# Designing a minibinder against a PTS family porter

The target was a PTS family porter, enzyme I, from Actinomycetes, possibly a single domain of that protein.

Target sequence: MVVRAPFAARVLPLSGVPDPVFASGVVGPGLALEPSSQARCLTVHSPINGVVTKLKPHAAIVTSTGGASILVHLGIDTVNLRGKGFAALVDEGEIVAAGDPLIHWDLMPARAARLCVYVPLIVISGHETALLHGPDDLPARCTVLDPLFEVAALQ

Starting 68-residue binder: MSEEQDELLDFIIDGDPEEEVERAEAAVGPITEAEVEELAEQMRAGRLPIVRQFLVLRYLRQQRRRRQ

Folding the sequences together gives this model.
Amino acid sequence: MVVRAPFAARVLPLSGVPDPVFASGVVGPGLALEPSSQARCLTVHSPINGVVTKLKPHAAIVTSTGGASILVHLGIDTVNLRGKGFAALVDEGEIVAAGDPLIHWDLMPARAARLCVYVPLIVISGHETALLHGPDDLPARCTVLDPLFEVAALQ
Amino acid sequence: MSEEQDELLDFIIDGDPEEEVERAEAAVGPITEAEVEELAEQMRAGRLPIVRQFLVLRYLRQQRRRRQ
Repeated sequence: MVVRAPFAARVLPLSGVPDPVFASGVVGPGLALEPSSQARCLTVHSPINGVVTKLKPHAAIVTSTGGASILVHLGIDTVNLRGKGFAALVDEGEIVAAGDPLIHWDLMPARAARLCVYVPLIVISGHETALLHGPDDLPARCTVLDPLFEVAALQ
Repeated sequence: MSEEQDELLDFIIDGDPEEEVERAEAAVGPITEAEVEELAEQMRAGRLPIVRQFLVLRYLRQQRRRRQ
């Protein structure tokens, strides 16, 4: 299964995220995305085909038919914004294709609060998961639908 | 998805739910700094019971606060 870029960004290793819950890999493997420093708003697109199994103002989980779940977490500590700057474009339980819009994000509340706007993009499976490509093989930048990495289907 | 798995994802996304961590500590005891890396390795490998996963997540987030 190919995981695709949810928005235009600089691509970073997860270890660069300033929350060790994400950076340590205990949630799962993945990478981080940094929006352009010039971006005031963006649309977050689904990274895979699947079902939106969890939706919060600042985060979404999309689960494929193969059972792999992808977390897109918008910024760090952004739960503290209490929804400011985020607008859902879909409902929980909705079927989506890769590239379908999920959340509109106005980054200015996060920037005004001086929060990190890095976006962890993480595979959550609960079973063995092997990424077919490591983060060191990734481009420095991406745009919507660019392939970022592959996840082996769970058997 | 189990209720416990859903609560764990809510922890990851929404922060520290005090009641869930308190229940986990009551059930299996608190974790220590000495054992955290081993437990984190078990968690990365998918081998850590979910009740202990709450404690690892709490420790890692508290670790961030101590470094600030």

The site had two neighbouring regions. On one side, the target's K54 and K56 bordered a nonpolar surface including A59, I61 and L71, which met binder helix 1. On the other, its P20, V21 and V26 formed a hydrophobic patch flanked by acidic D19 and D77, which met binder helices 3 and 4.

All structures and binding effects here were computed rather than measured, and may be mistaken. Each variant was built on the best design so far, called the template, and compared with it. Mutations always refer to the binder.

## The loop after helix 1

Adding P17N to the binder was predicted to tighten binding. Neither side chain made steady contact with the target, and the binder's D14 lost its contact with target V79, so the contacts did not explain the gain. Replacing proline may have relaxed the loop. N17 was carried forward.

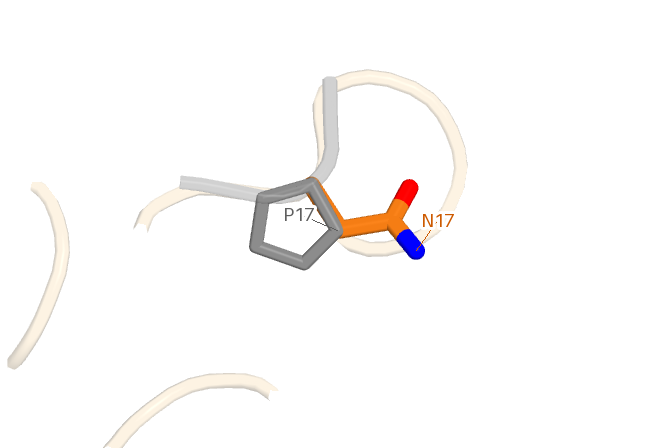
Close-up of P17N with no target residue near enough to draw; in the close-ups, old side chains are gray, new ones orange and target residues blue. These views use one predicted model apiece and draw its polar contacts as dashes; the description keeps to bonds found in a majority of the models.

## Helices 3 and 4 at the hydrophobic patch

Versus the template, L60A with R64F was predicted to bind worse. In helix 4, L60 had covered the target's P20, V21 and V26, whereas alanine only grazed P20. F64 kept contact with P20 but could replace neither arginine's hydrogen bond to the P18 backbone nor its salt bridge with D77. The binder's R61 also lost its salt bridge with target D19. Either mutation could have been responsible, and both were dropped.

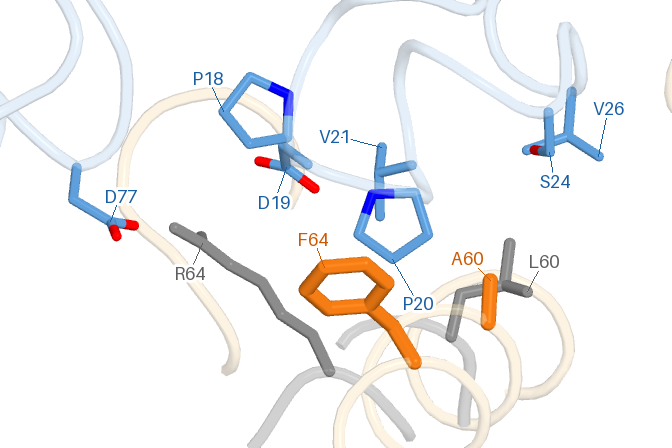
L60A and R64F beside target P18, D19, P20, V21, S24, V26 and D77.

The modelled effect of R44H with A45T, in helix 3, was a large drop in target engagement. R44 had lain along the target's G25 and V26 and hydrogen-bonded to the S24 backbone. The shorter histidine bonded to the G25 backbone instead and lost that packing. Position 45 only brushed target E128 either way, so lost reach at 44 seemed the likelier cause. The template stayed.

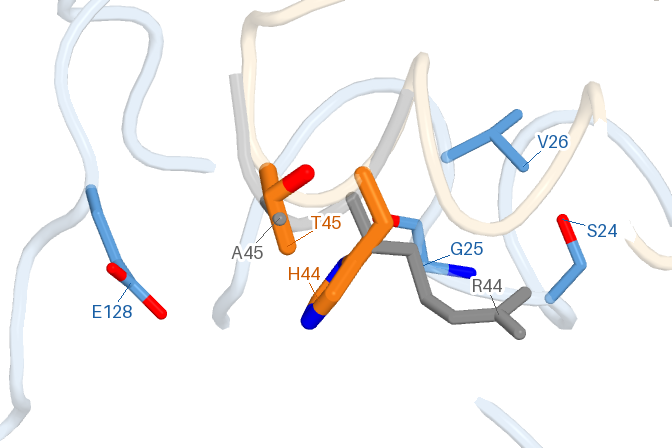
R44H and A45T with target S24, G25, V26 and E128.

Where A40V and L57V were made, predicted affinity climbed. In helix 3, A40 had scarcely reached target V26, while the larger valine rested against it. In helix 4, V57 preserved leucine's contact with target V21, which the binder's I12 now reached too. The pair probably improved the nonpolar fit, although neither mutation was tested alone. Both joined the template.

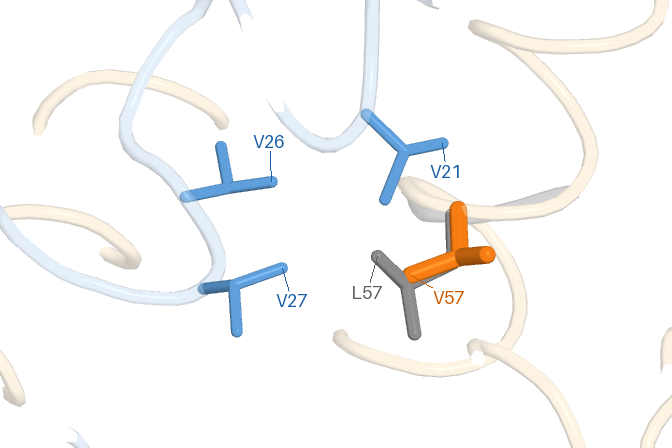
L57V beside target V21, V26 and V27.

## The margins of the contact surface

Adding R23A in helix 2 and V51A in helix 4 was expected to make little difference to binding. Neither position steadily touched the target before or after, and neither mutation was kept.

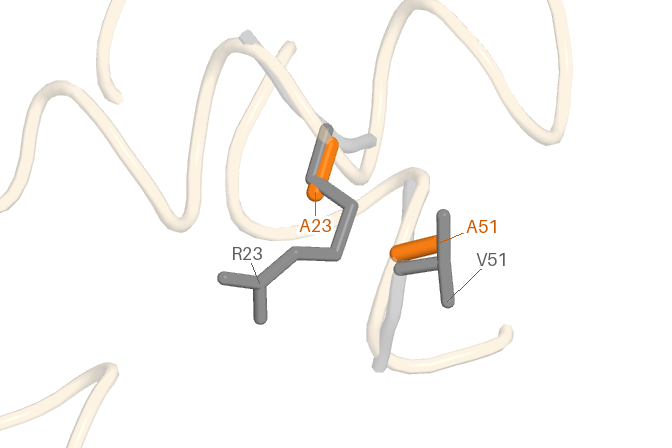
R23A and V51A, with no target residue close enough to show.

Versus the template, V56L was predicted to bind about equally well. Both side chains in helix 4 only skimmed target V26, so the extra carbon apparently added no useful packing. V56 remained.

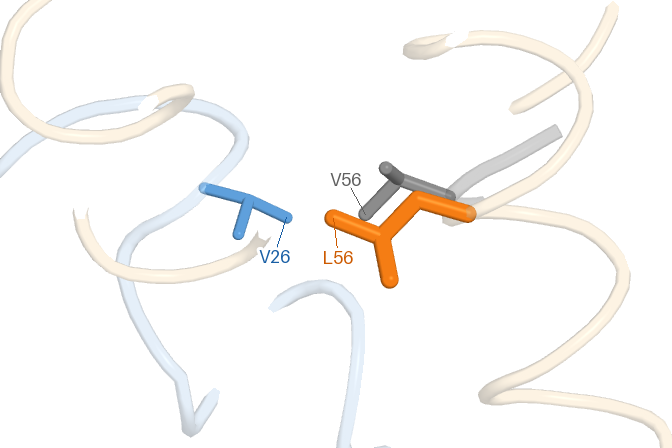
V56L next to target V26.

## Helix 4 and the acidic rim

The computed effect of Q5E, R44K and R64W together was improved target engagement. Position 5, in helix 1, made no steady contact in either form. Lysine at 44, long and flexible like arginine, preserved the hydrogen bond to the target's S24 backbone and the packing along G25 and V26.

W64 gave up the salt bridge with target D77 but spread its broad ring across P18, D19, P20, I76 and D77. It also kept the hydrogen bond to the P18 backbone, which tryptophan's ring NH can donate and phenylalanine cannot. This wider coverage was a plausible source of the gain, though it was not isolated. All three mutations were carried forward.

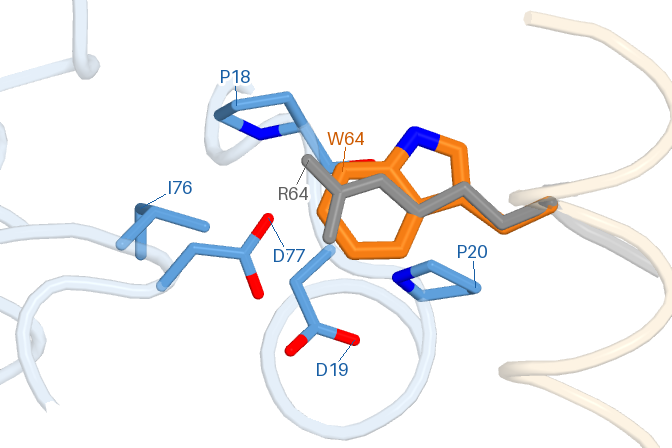
R64W among target P18, D19, P20, I76 and D77.

Where R61V was made, predicted affinity slipped. This helix 4 arginine had paired its charge with target D19 and laid its aliphatic stem against V21. Valine lost the salt bridge and hardly reached V21. The binder's V57 also lost contact with V21, its D14 stopped packing against K56, and its W64 switched its hydrogen bond from P18 to D77. This single mutation suggested that position 61 needed length and positive charge, and R61 was retained.

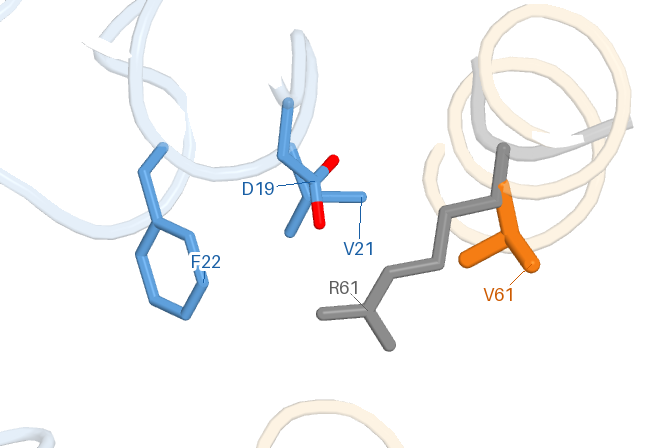
R61V with target D19, V21 and F22.

Adding Q62R was expected to leave binding about the same. Although adjacent to R61, neither residue engaged the target steadily, illustrating how one step along a helix turns a side chain elsewhere. The template was unchanged.

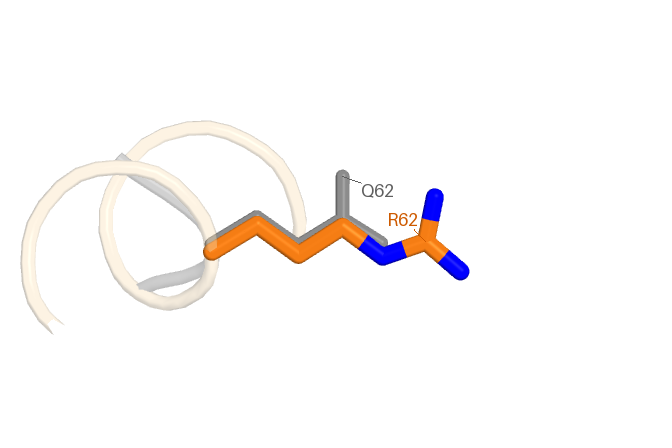
Q62R, with no target residue within drawing range.

Versus the template, D6F, V57A and W64R together were predicted to bind far worse. In helix 1, phenylalanine abolished D6's salt bridge with target K54. A57 retained only a glancing contact with V21. R64 restored the salt bridge with D77 and kept the P18 hydrogen bond, but its packing shrank to P20. The binder's L9 also lost target I61, and its I13 lost K56 and A59. With both regions disturbed, no single mutation could be blamed, and none was kept.

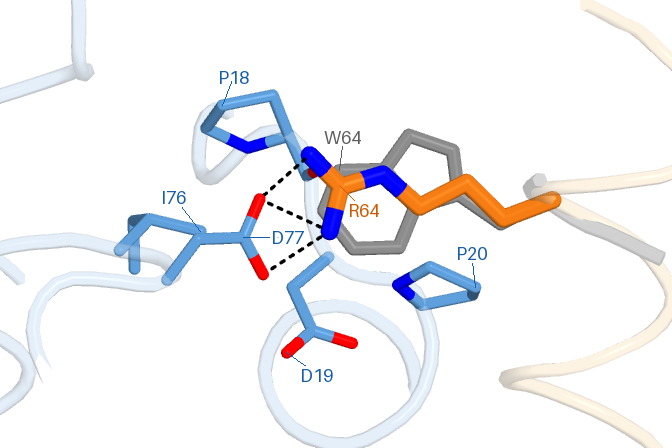
W64R beside target P18, D19, P20, I76 and D77.

## The scaffold around the interface

With E33D and Q42E in helix 3 and Q62R in helix 4, modelled target engagement was comparable to the template's. These positions had no steady target partners before or after, which probably explained why the altered charges mattered little. The variant was set aside.

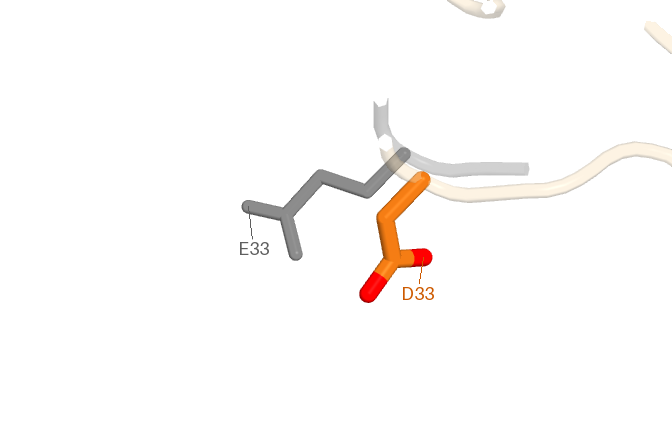
E33D, with no target residue nearby to draw.

Where D16P, L39S and Y59Q were made, predicted affinity was essentially preserved. These positions, in a loop and helices 3 and 4, made no steady target contacts. The binder's W64 lost its hydrogen bond to target P18 and its contacts with D19 and I76, suggesting that not every interaction of the ring was essential. The template stayed.

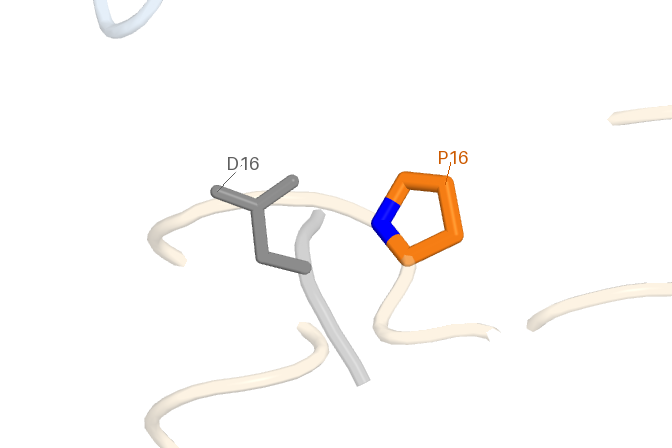
D16P, with no target residue close enough to appear.

Adding E22R and R23A to helix 2 was expected to make binding no different. Neither the reversed charge nor the removed one had a steady partner on the target, and neither mutation was adopted.

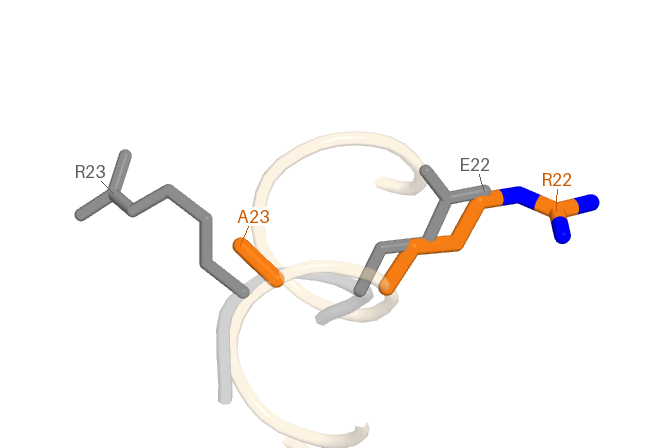
E22R and R23A, shown without target residues because none is close.

Versus the template, E22R with V51A was predicted to bind about as well. Again, neither position formed a lasting target contact, and the pair was dropped.

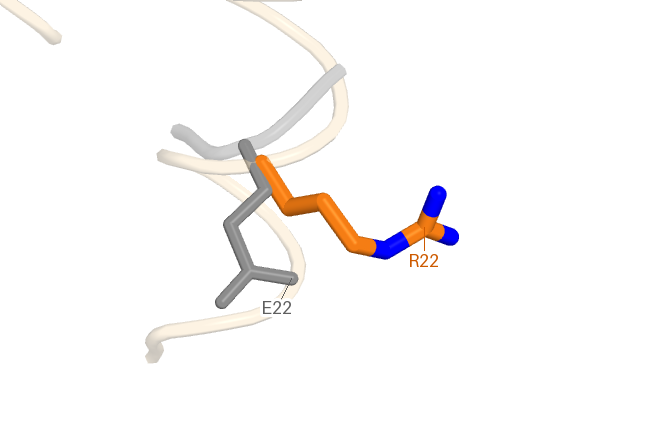
E22R, with no target residue in range.

With E18P in helix 2 and Y59Q in helix 4, computed engagement remained comparable. Neither position contacted the target steadily. The binder's W64 lost packing against target D19, I76 and D77 without an evident penalty, a reminder that contact changes need not track outcomes. The template was retained.

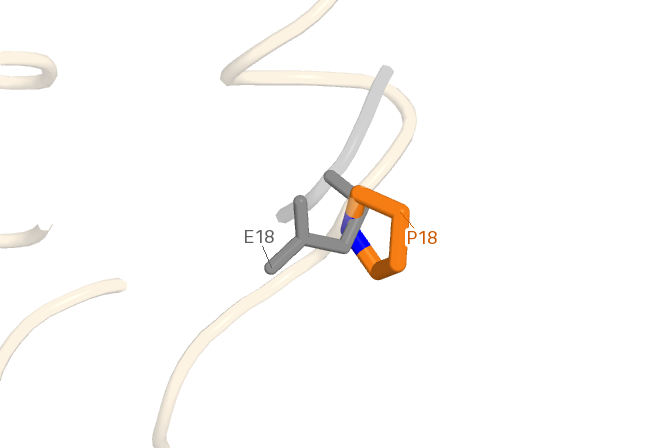
E18P, with no target residue near enough to include.

Where E22R was made alone, predicted affinity held roughly steady. This agreed with the paired variants and with the position's lack of steady target contact. E22 remained.

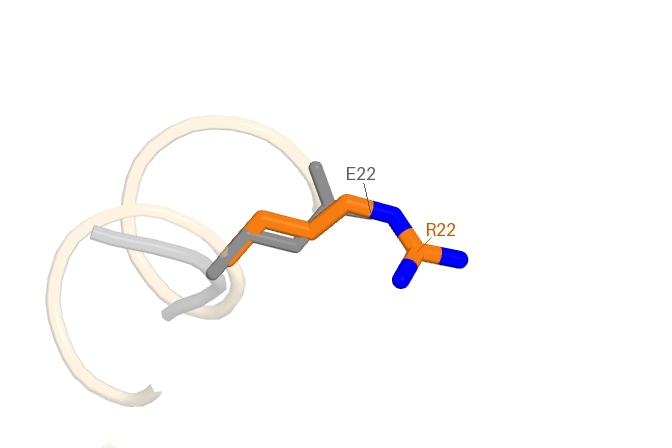
E22R by itself, with no target residue close enough to draw.

## Helix 1 and the lysine pair

Adding D6R, I13L and L60V was predicted to make binding far weaker. R6 replaced the salt bridge to target K54 with a like charge that only brushed T53 and K54. L13 kept the backbone hydrogen bond to target H58, but traded packing against H58 and H73 for K54. The shorter V60 no longer reached V26. The binder's I12 also lost target V21 and F22, and its D14 stopped packing against K56. Charge repulsion and poorer nonpolar fit could both have contributed, and the variant was discarded.

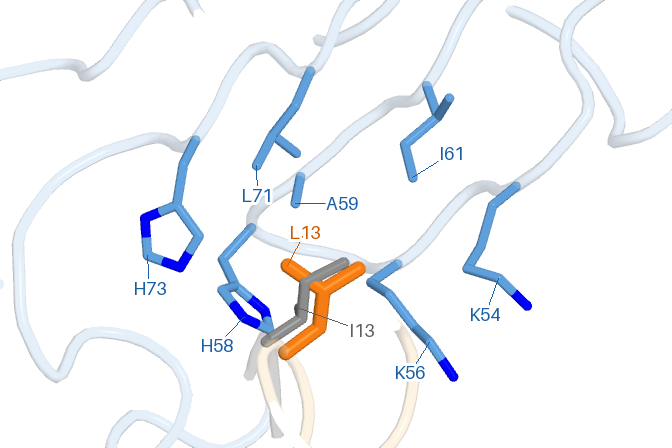
I13L among target K54, K56, H58, A59, I61, L71 and H73.

## What this target wants from a binder

The best design carried Q5E, P17N, A40V, R44K, L57V and R64W. It was predicted to bind far better than the start, with a confidently modelled interface.

Final sequence: MSEEEDELLDFIIDGDNEEEVERAEAAVGPITEAEVEELVEQMKAGRLPIVRQFLVVRYLRQQWRRRQ

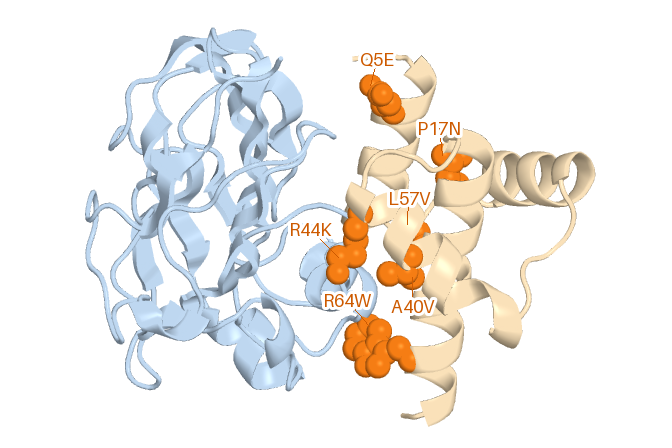
The whole final complex, with the target pale blue, the binder pale orange and side chains differing from the start as orange spheres.

On binder helix 1, the predictions favored acidic D6, D10 and D14 facing target K54 and K56, with aliphatic L9, I12 and I13 covering the adjacent nonpolar surface. Of these, only positions 6 and 13 were varied, and never alone.

Over the target's P20, V21 and V26, they favored close hydrophobic packing from binder V40, M43, V57 and L60, plus a long lysine or arginine at 44 reaching the S24 backbone. At the acidic rim, they favored binder R61 opposite target D19 and a broad tryptophan at 64, with binder R65 pairing with target D77 in the final model. Asparagine was preferred to proline at binder position 17, although other changes away from the target were mostly neutral.

The predictions argued against valine at binder position 61. Less directly, because these mutations came in combinations, they argued against losing the acid at 6, histidine at 44, alanine at 57 and shortening L60.